Engineer: A tyrosine on one of the target's strands lies between the places where two binder helices land. The target is an SspB family protein from an unclassified Sphingobium, and the binder is a 63-residue minibinder.

Target sequence: MSDDLPDSLIPYDEIVQEALRAVVGRVLGEVQTTGGLPGAHHFYITFKTQALGVDIPRHLIERFPDEMTIVLQNKFWDLKVSDVHFEVSLTFSQVAAHLVIPFSAITAFVDPAVNFALQFQVQGDEAPEPHEAAENDAPQAVAEDGSNVVTVDFGKKK

Starting binder: GNYSEEARAQIRYLYEFLKEAGYDDMAELFLEQIMDADEETLRSFAENWDFLRRFFERRFGRR

Here is the predicted structure of the unmutated complex.
């Protein structure tokens, strides 16, 4: 599959990705402010473990040298959100781990309670997944070739 | 409903799917994190199964 279209002088793909990563920061910031996840929300967050600014225990990097998915649910603490990263403590096999994860390292964010998912393009590896991210058919942006636009589907759940 | 039993079957499905797709370590981590989920999280998992399944199959599927 070849991509013959010329690149734009305005880096829209990068700008959109940064804006969508800010959505994750806003959502996690609300969780920090309220001190917990509202209702039945829980999040699946996938990130590149060796991306710049990631700080997690070495044994997790050794176990997951490329990507790791964490689940934010009822057993986390020390959630701290900044403009550029979040920090959170989780237990893995009853061993506490403190994670520092830049938003730029996140490749996916999923909240299944409202059929919401974002996927971010990984530079150099191309599309993380071409597809119909949300099947509930919200009126969403359509994924473009090489684009990190992910269908957002949270308005029709209720 | 009895969402805990449904959720457990669904969790096992994703675990096996991830292993079959070559994500053994991620499958184990997924299982570890979800086995201790509270009832609200398990209920959400079961109620939103089609969405979660499709997302995982799209993102991690080889076939």
């Amino acid at each position: 599959m070849s991509d013959d279209l010329p690149d734009s002088l305005i880096p829209y793909d990068e700008i959109v990705q940064e804006a969508l990563r800010a959505v994750v920061g806003r959502v996690l910031g609300e969780v920090q402010t309220t001190g917990g996840l509202p209702g039945a929300h829980h999040f699946y967050i996938t990130f590149k473990t060796q991306a710049l600014g990631v700080d997690i225990p070495r044994h997790l990097i050794e176990r997951f040298p490329d990507e790791m998915t964490i689940v934010l649910q009822n057993k986390f603490w020390d959630l701290k959100v900044s403009d550029v990263h979040f920090e959170v403590s989780l237990t893995f096999s009853q061993v506490a781990a403190h994670l520092v994860i830049p938003f730029s390292a996140i490749t996916a964010f999923v909240d299944p309670a409202v059929n919401f998912a974002l996927q971010f393009q990984v530079q150099g590896d191309e599309a993380p997944e071409p597809h119909e991210a949300a099947e509930n058919d919200a009126p969403q942006a359509v994924a473009e070739d090489g684009s990190n636009v992910v269908t957002v589907d949270f308005g029709k759940k209720k | 409903g009895n969402y805990s039993e449904e959720a457990r079957a669904q969790i096992r499905y994703l675990y096996e799917f991830l292993k079959e797709a070559g994500y053994d370590d991620m499958a184990e981590l997924f299982l570890e994190q979800i086995m201790d989920a509270d009832e609200e999280t398990l209920r959400s998992f079961a109620e939103n199964w089609d969405f979660l399944r499709r997302f995982f199959e799209r993102r991690f599927g080889r076939r």

Analyst: That is the target's Y44, and the binder meets the surface around it with its second and third helices. All structures and outcomes here are computed, and none is measured. Each variant is compared with the baseline, the best design up to that point.

Engineer: The binder's F60, on helix 3, has no lasting contact with the target. Is the F60H version predicted to be a better binder?

Analyst: No, a poorer one. The model cannot place this variant with confidence, and with no contact to lose, the interface offers no explanation.

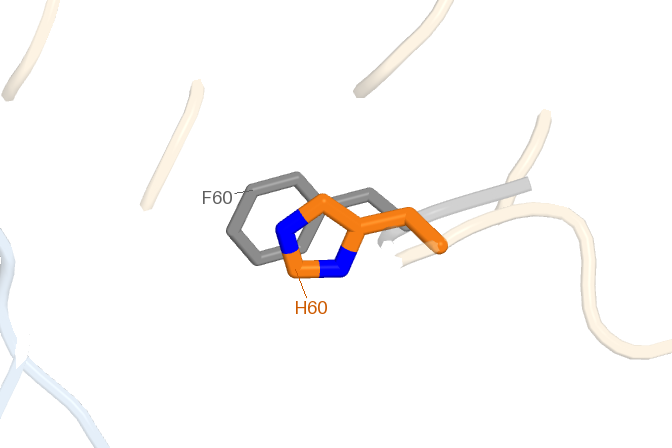
F60H, with the old side chain gray and the new one orange; target residues, blue in these close-ups, are too distant to appear here. Throughout, dashed lines are the polar contacts of just the one model drawn; a bond that most other predictions lack is treated as absent in the text.

Engineer: The binder's loop residue A37 grazes the target's Q73 and N74, while L52 on helix 3 rests against the target's Y44 and P112. Could A37Y+L52Y give a tighter hold?

Analyst: No, the predicted hold is much looser. No reliable bound structure emerges. Either tyrosine might be too bulky, but the pairing hides which matters.

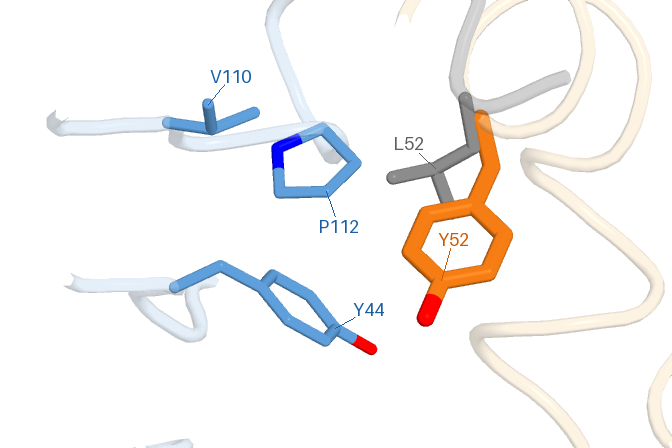
L52Y beside the target's Y44, V110 and P112.

Engineer: The binder's Q33, on helix 2, hydrogen-bonds to the target backbone at T69 and V71, and N48 on helix 3 does so at P112. Which way does affinity move with Q33M+N48H?

Analyst: Downward, in the prediction, and the placement is uncertain. Methionine cannot reproduce an amide's hydrogen bonds, and histidine has a different shape from asparagine, so either could contribute.

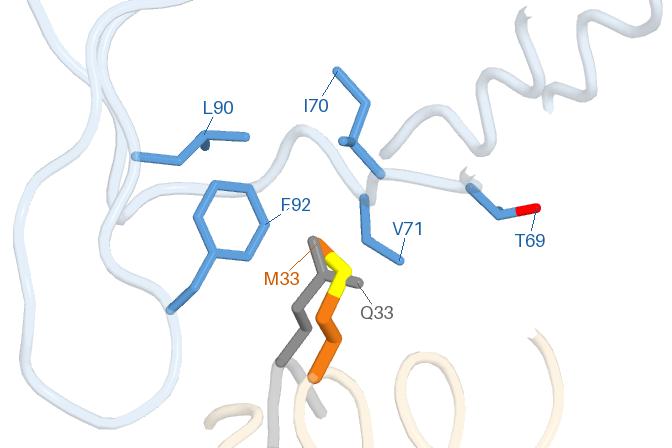
Q33M near the target's T69, I70, V71 and F92.

Engineer: Back to the binder's L52, against the target's Y44 and P112. Would L52F alone change the binding?

Analyst: Yes, it is expected to bind more weakly, and its position on the target is unresolved. Phenylalanine is still hydrophobic, so I infer that this spot suits leucine's size and shape better than a rigid ring.

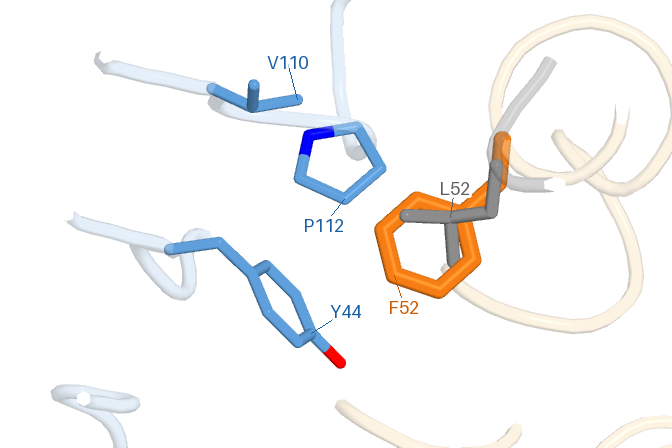
L52F with the target's Y44, V110 and P112.

Engineer: On binder helix 2, L29 nestles against the target's F64, M68 and F92, and E32 hydrogen-bonds to the target's S93. Does L29M+E32Q reduce binding?

Analyst: Yes, predicted binding falls. There is no trustworthy complex to inspect. Methionine may fit the hydrophobic patch less well, or neutral glutamine may accept the hydrogen bond less strongly; the two are not separated.

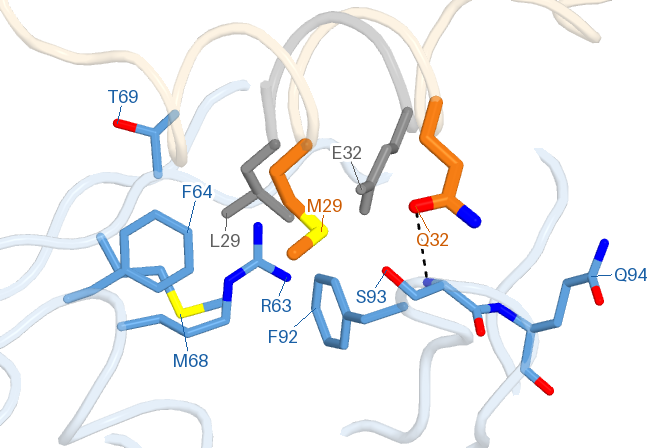
L29M+E32Q among the target's F64, M68, F92 and S93.

Engineer: The binder's F55, on helix 3, lies across the target's A108, V110, A117 and Q119. Does F55R make a better binder?

Analyst: No, the prediction is a poorer one, with no dependable docking. That strand surface is mostly nonpolar, so it probably favors a flat ring over a charged group that needs water or a partner.

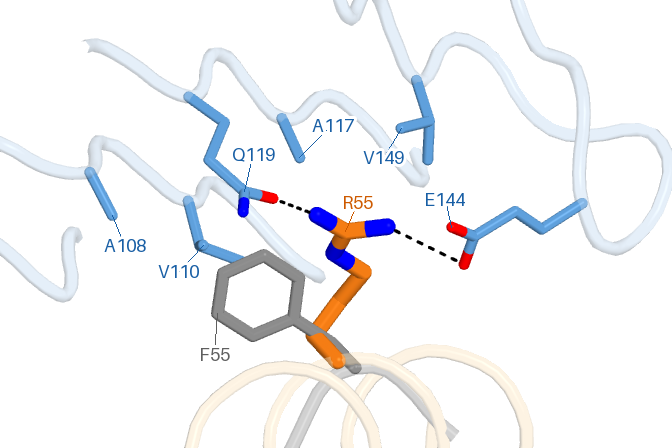
F55R over the target's A108, V110, A117 and Q119.

Engineer: The binder's D36, at the end of helix 2, leans on the target's K75, and F60 has no regular partner. Could D36A+F60Y tighten the hold?

Analyst: Yes, the modelled hold is tighter, and this becomes the baseline. A36 only brushes the target's Q73 and K75, and Y60 its T46, E67 and T69. The binder's E40 gains contact with the target's A40, while binder Q33 and F51 lose target F92 and V110, respectively. Alanine favors helices and tyrosine adds a hydroxyl near polar residues, but neither can be credited alone.

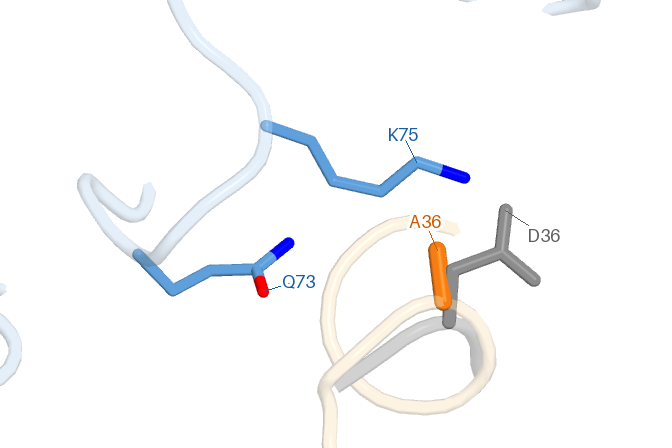
D36A next to the target's Q73 and K75.

Engineer: The binder's I34, on helix 2, starts out against the target's Y44 and V71, and L52 sits by Y44 and P112. Where does I34L+L52W take the affinity?

Analyst: Sharply downward, as computed, with no convincing bound arrangement. Tryptophan's bulk fits the earlier trouble with rings at position 52, although I34L may share the cost.

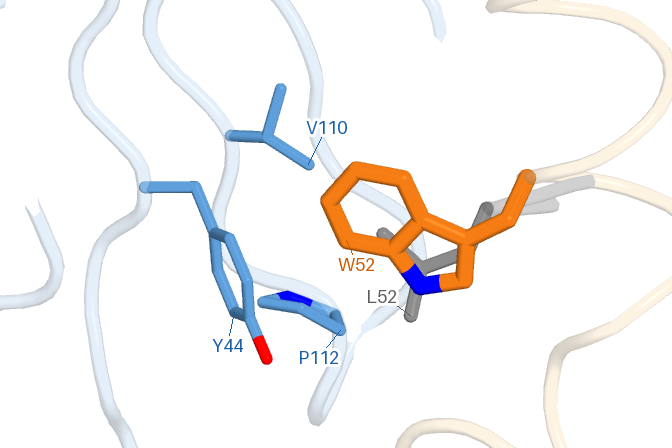
L52W beside the target's Y44, V110 and P112.

Engineer: In the baseline, the binder's loop residue D38 hydrogen-bonds to the target's N74. Would D38S bind any differently?

Analyst: Yes, more weakly, by prediction. Serine only skims the target's Q73 and N74, and the binder's I34 loses contact with the target's Y44. The shorter, uncharged side chain seems unable to keep the hydrogen bond.

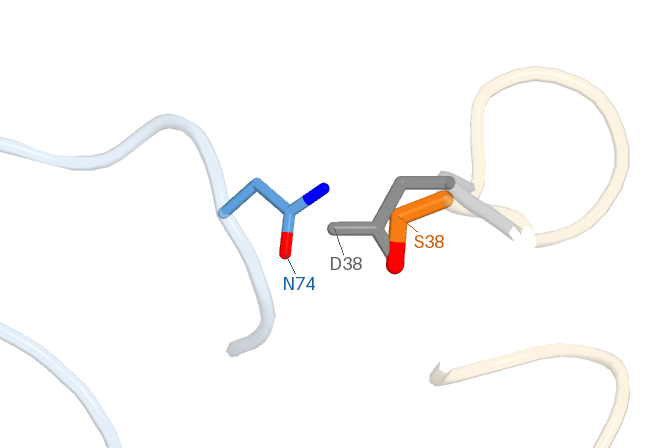
D38S near the target's N74.

Engineer: The binder's F45, on helix 3, makes only glancing contact with the target's H42 and Y44. Does F45Y reduce binding?

Analyst: Yes, predicted binding drops steeply. Yet the tyrosine presses against both residues and hydrogen-bonds to Y44, and the binder's D25 gains contact with the target's R63. These contacts do not explain the loss. Burying a hydroxyl might cost more than its bond returns.

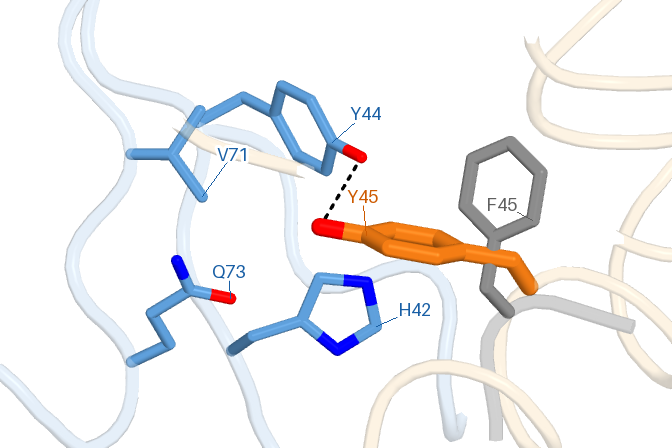
F45Y with the target's H42, Y44, V71 and Q73.

Engineer: The binder's E32 now touches the target's F92 and hydrogen-bonds to the side chain and backbone of S93. Binder Q33 bonds to the target backbone at T69 and V71. Is E32A+Q33L a better binder?

Analyst: No, it is predicted to be far poorer, and the model finds no secure placement. Neither new side chain can hydrogen-bond, which may leave the target's backbone groups without partners. Their separate shares are unknown.

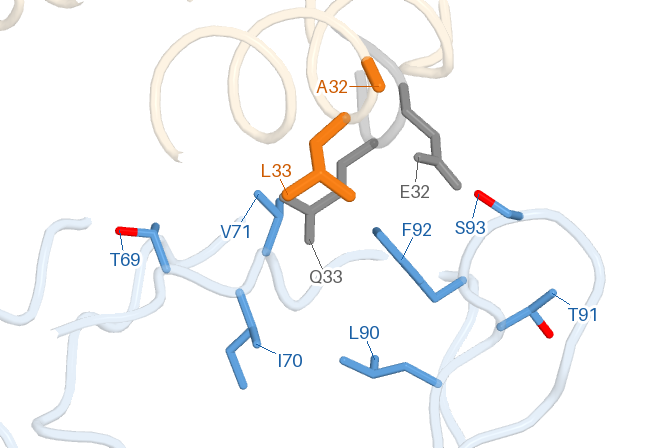
E32A+Q33L along the target's T69, V71, F92 and S93.

Engineer: The binder's T41, early in helix 3, rests on the target's H42. Could T41F give a tighter hold?

Analyst: No, the computed hold is looser. The ring reaches the target's H42, Y44 and V71, and binder E32 settles against target S93, but binder I34 loses Y44. A larger residue may simply displace existing packing.

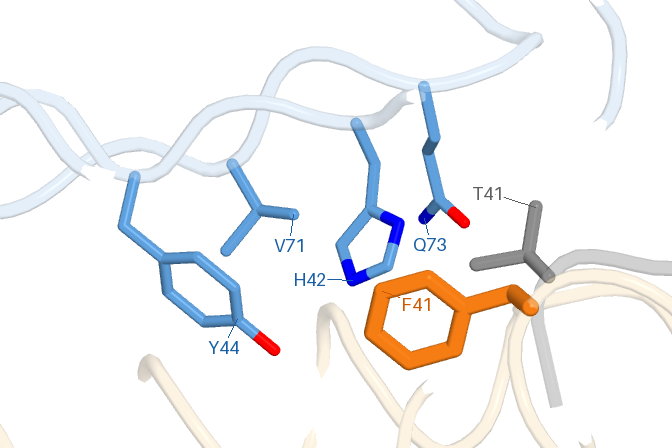
T41F among the target's H42, Y44, V71 and Q73.

Engineer: The binder's F51, on helix 3, covers the target's P112, N115, F116 and A117. Which direction does affinity go with F51N?

Analyst: Downward, according to the model. Asparagine keeps only N115. The binder's E32 and Q33 add contacts, while its F30 and E40 lose the target's Y44 and A40. A small polar side chain probably leaves too much of the ring's patch uncovered.

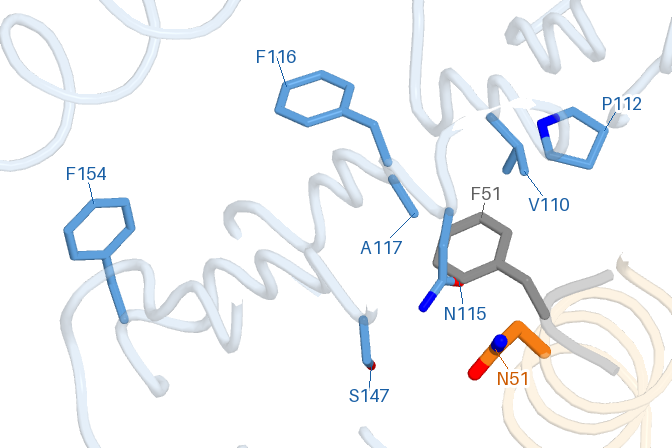
F51N by the target's P112, N115, F116 and A117.

Engineer: The binder's R54, also on helix 3, has no consistent target partner. Would R54E alter binding?

Analyst: No, predicted binding is essentially the same, and the baseline stays. Glutamate finds no partner either, though binder F30 loses contact with target Y44. The charge reversal is presumably tolerated because the position lies outside the interface.

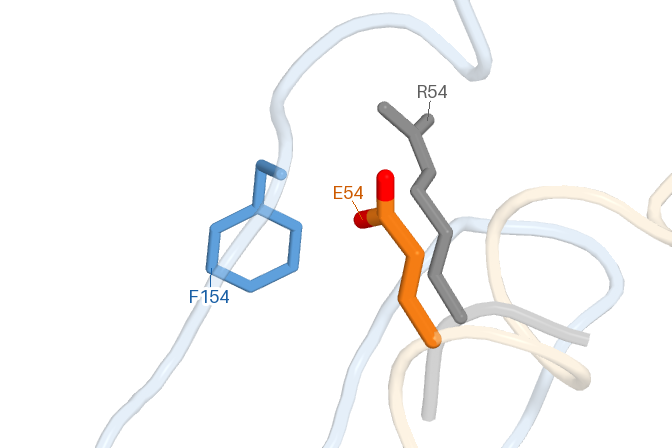
R54E with the target's F154.

Engineer: The binder's E28, on helix 2, just brushes the target's R63. Does E28Y reduce binding?

Analyst: Yes, the prediction is weaker. Tyrosine gets no firmer contact with R63. Binder E32 shifts its packing from target F92 to S93, and binder E40 loses target A40. Removing a negative charge near arginine may matter, though the direct contact is too faint to settle it.

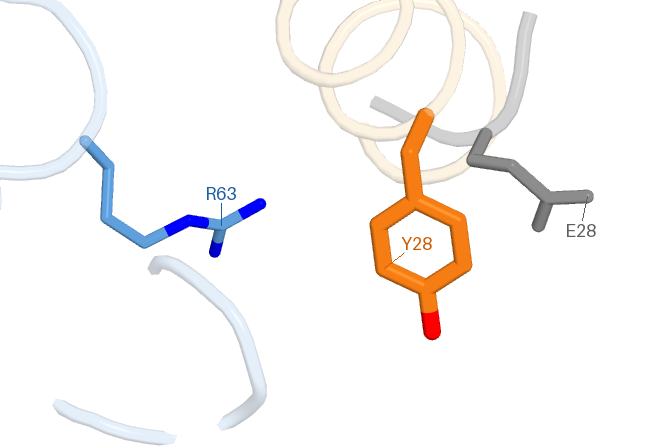
E28Y near the target's R63.

Engineer: The binder's M26, on helix 2, lightly touches the target's F64, E67 and T69. Is M26Q a better binder?

Analyst: Yes, a far better one in the prediction, and it becomes the baseline. Glutamine lies against F64 and T69 and hydrogen-bonds to the T69 backbone, while binder Q33 gives up its own bond there and its contact with target I70. The binder's Y60 now hydrogen-bonds to T69, and its R59 meets the target's T46. The amide likely suits the exposed strand backbone as methionine cannot, and may help the neighbors settle.

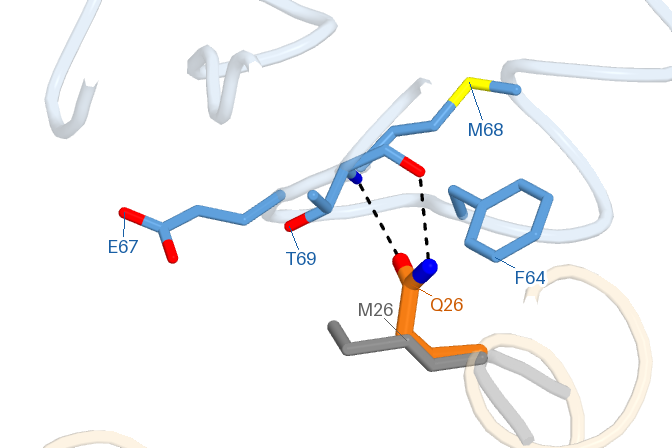
M26Q against the target's F64, E67, M68 and T69.

Engineer: The binder's T41 still rests on the target's H42, and L52 on its Y44 and P112. Could T41Q+L52N tighten the hold?

Analyst: No, the expected hold is much looser. Q41 merely skims the target's H41, H42, Q73 and N74, and N52 hardly reaches Y44 and P112. Binder F30 loses the target's Y44, T69 and V71, although binder F51 picks up target V149 and binder F55 picks up Y44. Lost hydrophobic packing at position 52 is a plausible cause, but T41Q may contribute.

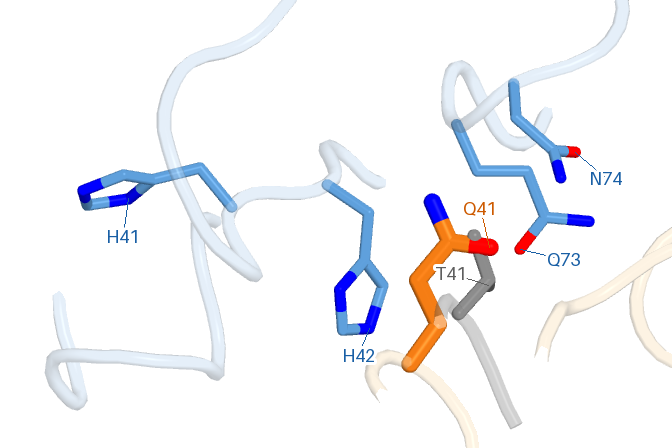
T41Q near the target's H41, H42, Q73 and N74.

Engineer: Which design comes out best overall?

Analyst: The one carrying M26Q+D36A+F60Y, which is predicted to bind far better than the start and has a confidently modelled interface.

Final binder: GNYSEEARAQIRYLYEFLKEAGYDDQAELFLEQIMAADEETLRSFAENWDFLRRFFERRYGRR

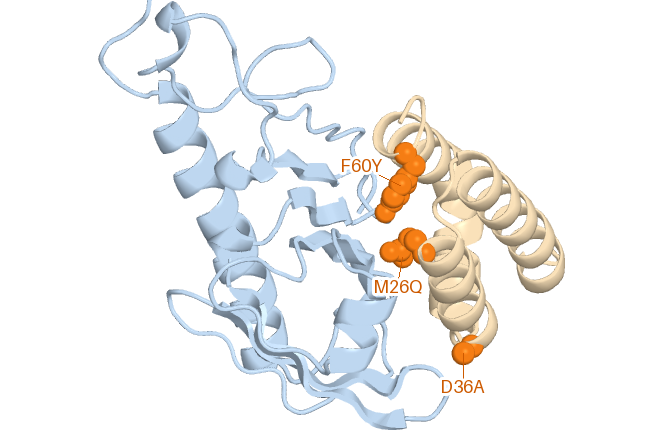
The final complex, with the target pale blue, the binder pale orange and the side chains changed by M26Q+D36A+F60Y as orange spheres.

Engineer: What does this target want from a binder?

Analyst: The predictions favor well-fitted hydrophobic side chains alongside precise polar ones. On the binder, keep leucine at 52 against the target's Y44 and P112, and phenylalanines at 51 and 55 over the surface from A108 to Q119. Binder F30 and F56 also meet Y44, and L29 covers the target's F64, M68 and F92, though these three are not tested individually.

For polar contacts, the clearest gain is binder Q26 bonding to the target's T69 backbone, and binder D38 is favored opposite target N74. Binder E32, Q33 and N48 bond to the target's S93, V71 and P112, respectively, but their support comes from paired mutations, as does that for A36 and Y60. The final model also has salt bridges from binder D25 and R59 to target R63 and E67.

On the binder, the predictions argue against rings at 41 or 52, a hydroxyl on F45, tyrosine at 28, histidine at 60, and polar replacements for F51 or F55. Around the target's Y44, extra contacts can accompany weaker predicted binding, so fit appears to count for more than size.